User: What surface of the DUF1844 domain-containing protein from Desulfurella does this nanobody cover?
Target: MTFEEFILSVAGGAYVQLGIVEDPFDNTKKIDLDMAKASIELLEMLKEKTKNNLTKDEQDLIDSIIYDLNEKYNEKQNKQVRQ
Starting nanobody: QVQLVESGGGLVQAGGSLRLSCTASGYNFRFIPLAWYRQAPGKERELVAAINIMGYADYADSVKGRFTISRDNTKNTVSLQMDSLKPEDTAVYYCNARKVISSTRPPEQFWGQGTQVTVSS

Folding the sequences together gives this model.
């Protein structure tokens, strides 16, 4: 398993947990913000532990994924707070 | 030198179609989020469509079902297929790339020069 494959796997799970992508087992969109946050924190920890050891593409990958997940997380959190 | 160059704009009748293309150079954008924005005269620039590095697209409500964003990482391009065009879609369309540098700084944004889309009734 490559770094790219692992990051994309964690990200895919987070997008399901944010309700962006259907759950592959039941084809529904469900939100689990606690699980999504845990996935984001995992990616942030990996970014720190791999500091100065990533290729340019690997750095772009993890930076872009963390940024997008945080944007989506904040958007979904704001909608739930309004309820 | 990073450059984004748009093409495919022009004049089209309402109900028609256009395909915009943006080619990036000076950087490999495979893992960089890409987007299309537009700005009509006297209005603020607005997001039209965005596509993340996994291929998930988001659209402004005003264009959902009519516009399709796609990317081709082998050609370092992002495209916007615009169908069922309306006079309200008239604007300068801009290609955008957003490179995250750190969690403590805003992302570095790259913009194209823009391409004019004019939809006549």
């Amino acid at each position: 398993m490559t770094f790219e494959e692992f990051i994309l796997s964690v990200a895919g799970g987070a997008y399901v947990q944010l309700g962006i992508v259907e759950d592959p087992f039941d084809n529904t969109k469900k939100i689990d913000l606690d699980m999504a946050k845990a996935s984001i924190e995992l990616l942030e920890m990996l970014k720190e532990k791999t500091k100065n050891n990533l290729t340019k593409d690997e750095q772009d990958l993890i930076d872009s994924i963390i940024y997008d997940l945080n944007e989506k997380y904040n958007e979904k959190q704001n909608k739930q707070v309004r309820q | 030198q990073v450059q984004l160059v748009e093409s495919g704009g022009g004049l089209v009748q309402a109900g028609g179609s256009l395909r915009l293309s943006c080619t990036a150079s000076g950087y490999n954008f495979r893992f960089i989020p890409l987007a299309w924005y537009r700005q009509a005269p006297g209005k603020e620039r607005e997001l039209v469509a965005a596509i993340n590095i996994m291929g998930y697209a988001d659209y402004a409500d005003s264009v959902k079902g009519r516009f399709t964003i796609s990317r081709d990482n082998t050609k370092n391009t992002v495209s916007l297929q615009m169908d069922s065009l309306k006079p309200e879609d008239t604007a300068v369309y801009y290609c955008n790339a957003r490179k995250v540098i750190s969690s403590t700084r805003p992302p570095e944004q790259f913009w194209g020069q823009g391409t004019q889309v004019t939809v006549s009734s």

Advisor: It covers a mostly helical face, where the target's hydrophobic L8, Y15, V21, L61, I65 and Y67 lie among acidic residues such as E4, D57, D60, D63, D68 and E71. All structures and binding effects here are computed with a model, not measured. Numbering runs sequentially along each chain, with no antibody scheme. Each mutant is built on and compared with the template, meaning the best design so far.

User: In the binder's CDR2, Y56 rests on target Y15 and V21, and D58 forms a salt bridge with target K72. Do Y56A and D58R together reduce affinity?

Advisor: Yes, predicted affinity drops sharply, and the model cannot place the mutant reliably. Alanine probably leaves the hydrophobic patch uncovered, while arginine would face a lysine of like charge. Either could be responsible.

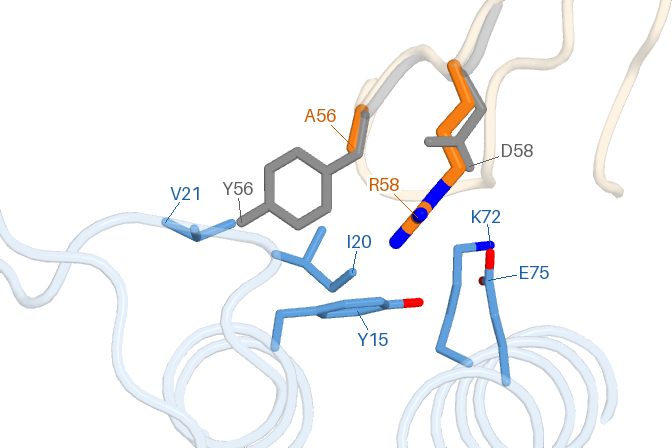
Y56A and D58R overlaid on the template's pose near target Y15, V21 and K72, with old side chains gray, new ones orange and target residues blue. The close-ups each come from a single predicted structure, whose polar contacts are dashed; a bond that most other predictions lack is treated as absent in the text.

User: Binder F31 in CDR1 contacts target E4, D57, D60 and L61, with a backbone hydrogen bond to S64. Binder N52 in CDR2 hydrogen-bonds to target Y15 and D68. Does F31L with N52Y compromise binding?

Advisor: Yes, severely, according to the prediction, and no dependable pose emerges. Tyrosine may be too bulky for the asparagine's polar niche, and leucine offers less surface than a ring, but the two effects cannot be separated.

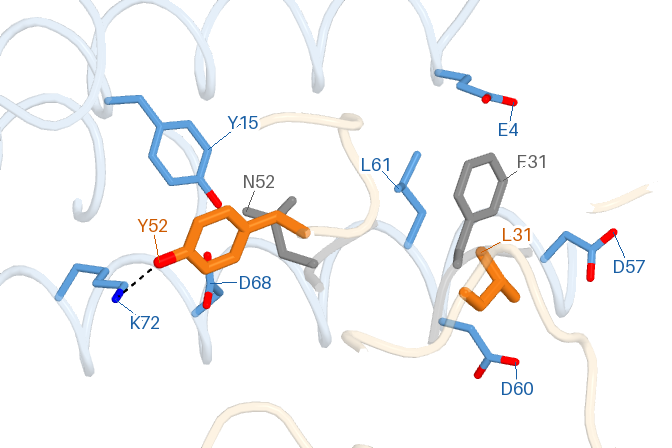
F31L and N52Y with target Y15, D57, D60, L61 and D68.

User: Binder P33 in CDR1 sits against target S64. Is P33N a gain-of-affinity mutation?

Advisor: No, computed affinity is about unchanged, so the template stays. Asparagine finds no lasting partner. Binder S103 picks up target I66, while a few contacts elsewhere lapse, including the salt bridge to target K72. The proline's own contact seems dispensable.

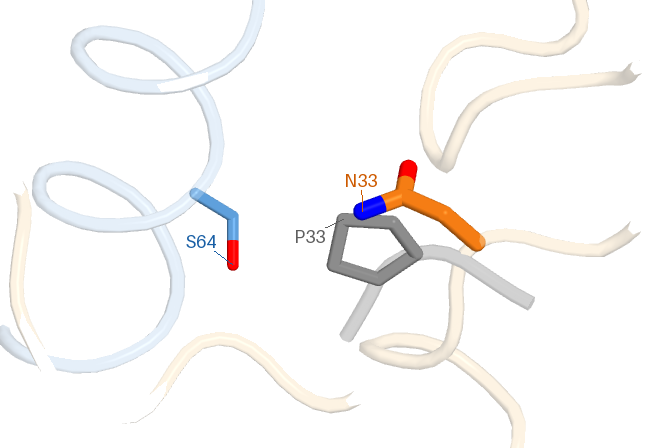
P33N beside target S64.

User: Binder R98 in CDR3 makes a salt bridge with target E71. Determine whether binding rises after R98W.

Advisor: No, predicted binding falls steeply, leaving no trustworthy pose. Tryptophan is rigid, bulky and uncharged, so it probably cannot replace a flexible positive side chain at this acidic site.

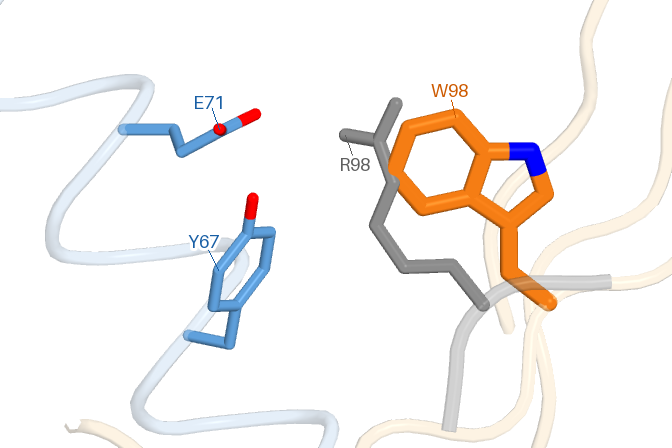
R98W near target Y67 and E71.

User: Back in CDR1, binder F31 lies across target E4, D57, D60 and L61, and binder I32 touches D60. Explain whether the F31Y, I32L mutant gains or loses affinity.

Advisor: Neither; modelled affinity is roughly conserved, and the template is kept. Tyrosine retains target D57, D60 and L61 but loses E4 and the backbone bond to S64. The leucine makes no stable contact, while binder S103 gains target I66. Keeping an aromatic ring at 31 may preserve enough of the packing.

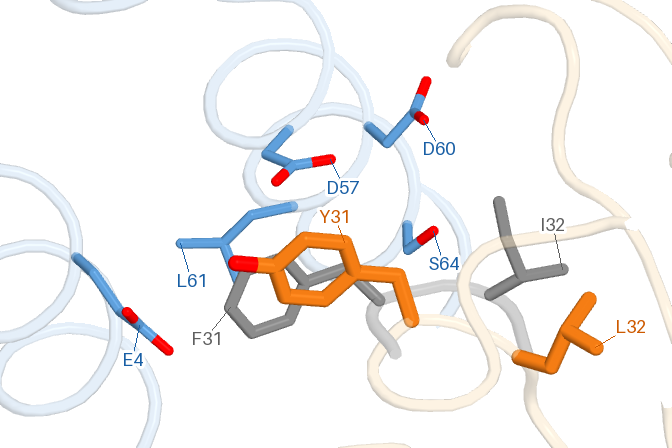
F31Y and I32L with target E4, D57, D60, L61 and S64.

User: P33L, replacing the binder proline that touches target S64: good idea or bad idea for binding?

Advisor: Good idea, as predicted affinity rises, and this mutant becomes the template. Leucine reaches target Y67 and D68, and binder I53 now also meets S64. Binder D58 loses its bridge to target K72 and sits near the like-charged E75, and contacts with target E4 and K56 drop away from binder F31 and Y27. Since asparagine brought no benefit here, the gain probably comes from nonpolar bulk reaching the tyrosine.

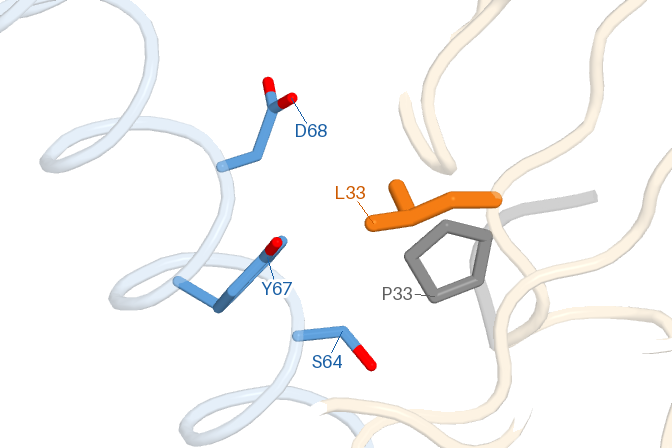
P33L with target S64, Y67 and D68.

User: Binder M54 in CDR2 nestles against target L8, Y15 and I65, and binder V100 in CDR3 against D63, S64 and Y67. Do M54T and V100Q together reduce affinity?

Advisor: Yes, computed affinity decreases greatly, with no convincing pose. Threonine may be too short to fill the hydrophobic hollow, and glutamine puts a longer, polar group where valine fitted closely. Their shares of the loss are unknown.

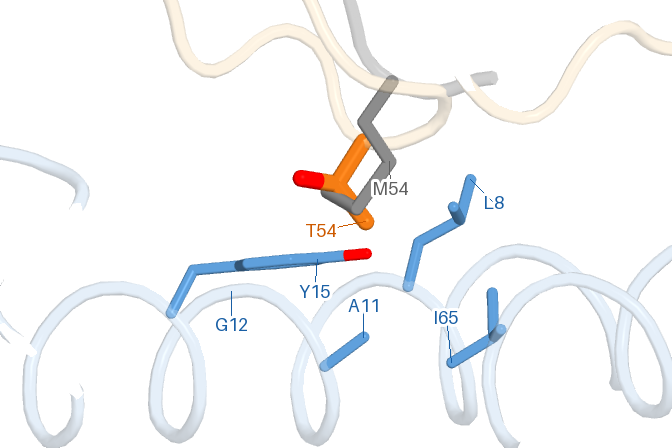
M54T among target L8, A11, G12, Y15 and I65.

User: Binder Y56 covers target Y15 and V21, and binder S103 in CDR3 hydrogen-bonds to target K47. Does Y56V with S103V compromise binding relative to the template?

Advisor: Yes, it is predicted to. Valine 56 keeps both partners, while valine 103 leans on target D63 and I66 but cannot bond to K47. Binder F31 also loses its backbone bond to target S64. The missing hydroxyl at 103 is a plausible cause, though the smaller side chain at 56 may contribute.

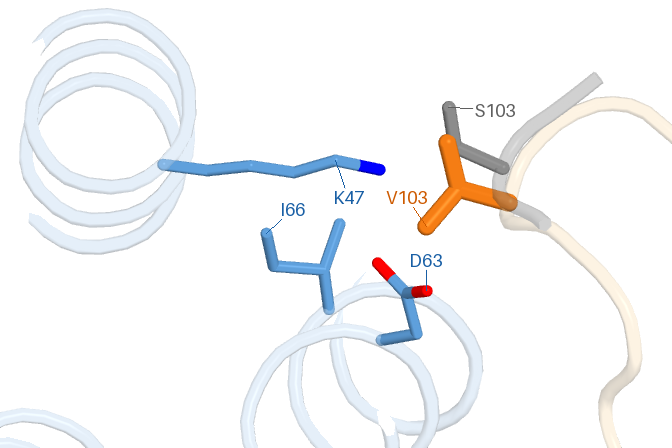
S103V with target K47, D63 and I66.

User: Binder F31 contacts target D57, D60 and L61, and binder I53 in CDR2 contacts S64 and I65. Is F31N with I53N a gain-of-affinity pair?

Advisor: No, it reduces modelled affinity. Asparagine 31 hydrogen-bonds to the backbone of target D57 and still touches D60, and asparagine 53 bonds to S64. However, their contacts with target L61 and I65 vanish, suggesting that the new polar bonds do not repay the lost hydrophobic packing.

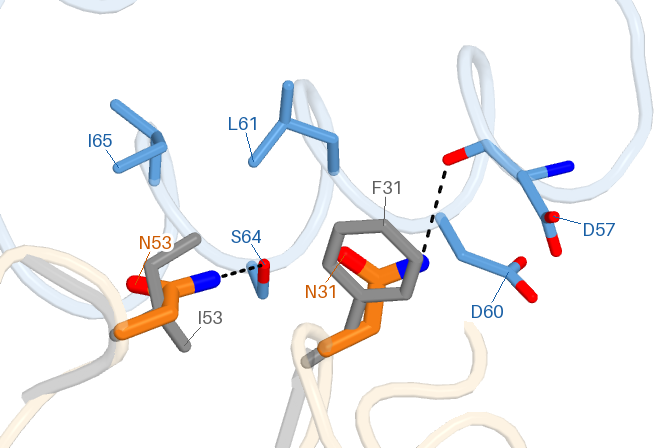
F31N and I53N with target D57, D60, L61, S64 and I65.

User: Binder I53 lies on target S64 and I65, and binder Y56 on Y15 and V21. Determine whether binding rises after I53L with Y56I.

Advisor: Yes, it rises in the prediction, and both mutations enter the template. Each keeps the same partners, while binder N52 gains packing against target D68 and binder L33 loses it. A better fit of nonpolar shapes is possible, but the contacts do not explain the gain or assign it to either mutation.

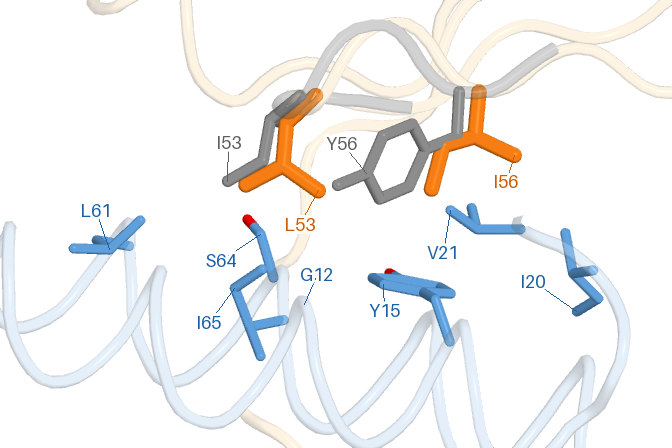
I53L and Y56I with target Y15, V21, S64 and I65.

User: Binder R98 pairs with target E71, and binder S102 in CDR3 only grazes target D63. Explain whether the R98E, S102P mutant gains or loses affinity.

Advisor: It is predicted to lose a great deal. The salt bridge disappears, glutamate just brushes target Y67, and proline still hardly reaches D63. Binder S103 also loses target K47 and I66. Charge reversal near E71 is a likely cause, consistent with R98W, although proline may also distort the loop.

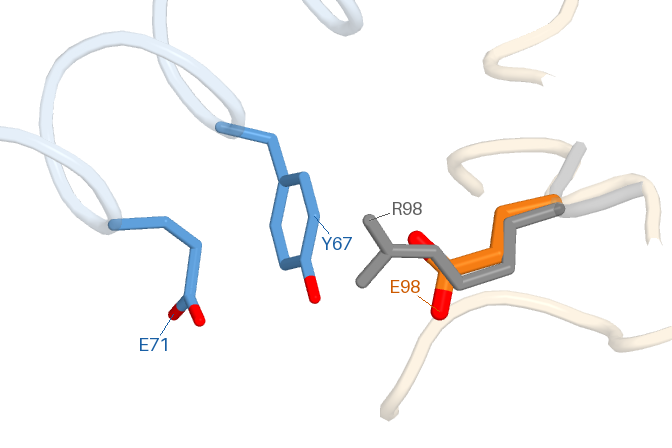
R98E near target Y67 and E71.

User: Binder N52 hydrogen-bonds to target Y15 and D68, and binder I56 sits on Y15 and V21. N52Q with I56M: good idea or bad idea?

Advisor: Bad idea; computed binding drops sharply, and the pose is uncertain. Glutamine's extra carbon may push its amide out of position. Both mutants that replace N52 fare very poorly, which hints at a tight geometric requirement, but each carries a second mutation.

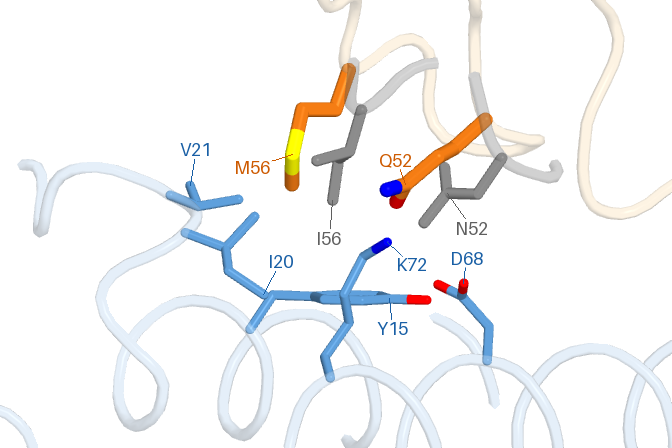
N52Q and I56M with target Y15, V21 and D68.

User: Binder S102 makes only glancing contact with target D63. Does S102D reduce affinity?

Advisor: No, predicted affinity increases, and S102D joins the template. Aspartate forms a salt bridge with target K47, and binder S103 adds a backbone hydrogen bond to D63. These gains apparently outweigh the repulsion from placing an acid close to D63.

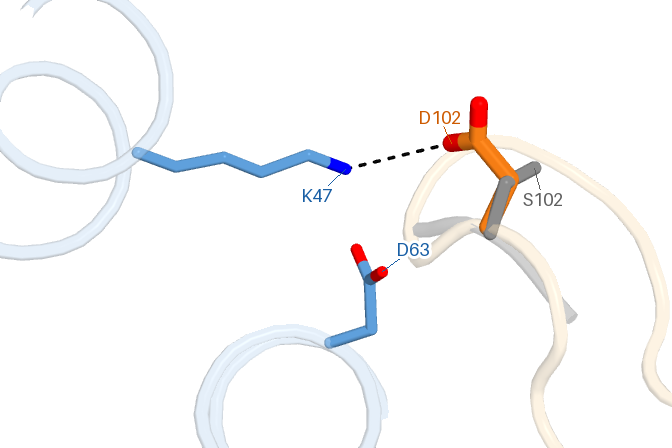
S102D with target K47 and D63.

User: Binder S103 now hydrogen-bonds to target K47 and, through a backbone bond, to D63, while fitting against D63, I66 and Y67. Does S103T compromise binding?

Advisor: Yes, modelled binding weakens. Threonine keeps the K47 bond but loses the backbone bond and the Y67 contact, and binder D102 loses its salt bridge. A new bond from binder R98 to target Y67 does not appear to compensate. Both threonine and valine are branched close to the backbone, which may crowd this part of the loop.

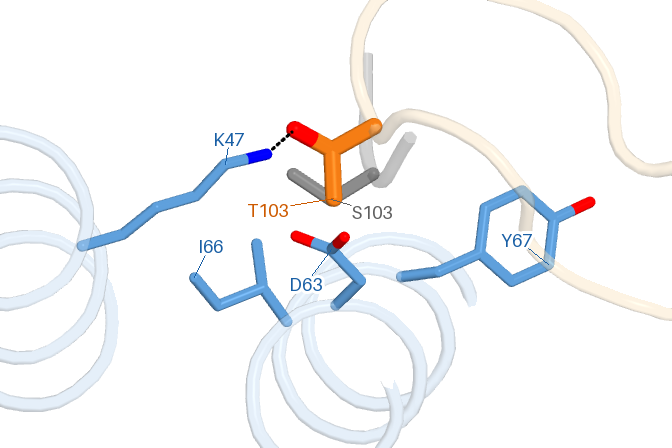
S103T with target K47, D63, I66 and Y67.

User: Binder G55 in CDR2 has no persistent contact with the target. Is G55A a gain-of-affinity mutation?

Advisor: No, predicted affinity is essentially unchanged, and the template keeps glycine. Alanine finds no partner either, so its methyl group seems to be tolerated without adding anything.

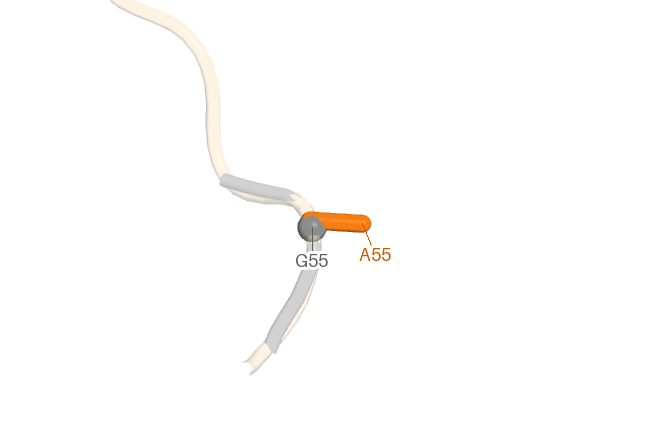
G55A, with no target residue close enough to be drawn.

User: Binder M54 fills the space by target L8, Y15 and I65. Determine whether binding rises after M54Y.

Advisor: No, it stays about flat in the model, so methionine remains. Tyrosine keeps target L8 and Y15 and trades I65 for A11 and G12. Binder Y27 gains a hydrogen bond to target D60, and binder I56 reaches I20. The hollow seems to accept more than one large, mostly nonpolar side chain.

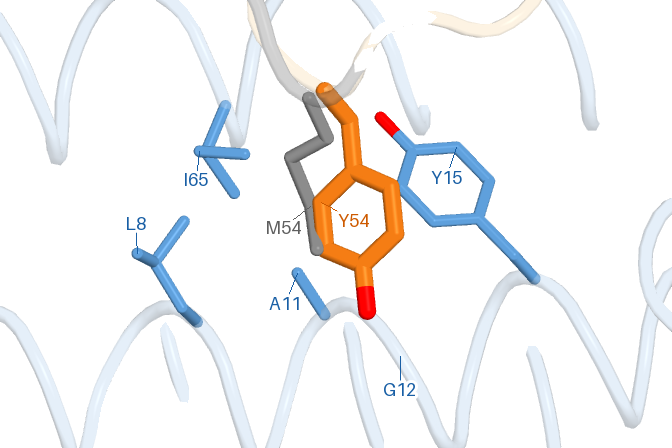
M54Y among target L8, A11, G12, Y15 and I65.

User: Which design comes out best overall?

Advisor: The one carrying P33L, I53L, Y56I and S102D. Its predicted binding is far better than that of the start, and its interface is modelled with confidence.
Final nanobody: QVQLVESGGGLVQAGGSLRLSCTASGYNFRFILLAWYRQAPGKERELVAAINLMGIADYADSVKGRFTISRDNTKNTVSLQMDSLKPEDTAVYYCNARKVIDSTRPPEQFWGQGTQVTVSS

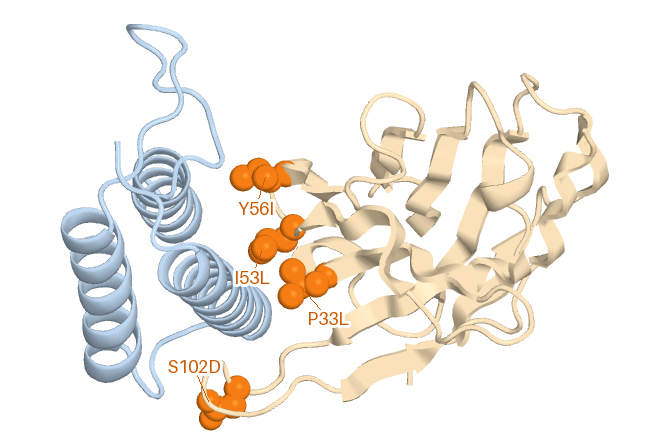
The whole final complex, with the target pale blue, the binder pale orange and the side chains that differ from the start as orange spheres.

User: What does this target want from a binder?

Advisor: The predictions favor hydrophobic packing across the helices, supported by precisely placed polar groups. In the binder's CDR1, that means an aromatic ring at 31 over target D60 and L61, and leucine at 33 against Y67. In CDR2, they favor leucine at 53 on target I65, methionine or tyrosine at 54 by L8 and Y15, and isoleucine at 56 on Y15 and V21, with N52 bonding to Y15 and D68. In CDR3, they favor R98 opposite target E71, V100 against Y67, and D102 with a small, unbranched S103 facing K47.

They disfavor removing the positive charge at binder position 98, branching at 103, enlarging 52, and putting small or polar side chains on the hydrophobic patches. The last two lessons, like the preferences at 53, 56 and 100, rest on paired mutations and are less certain.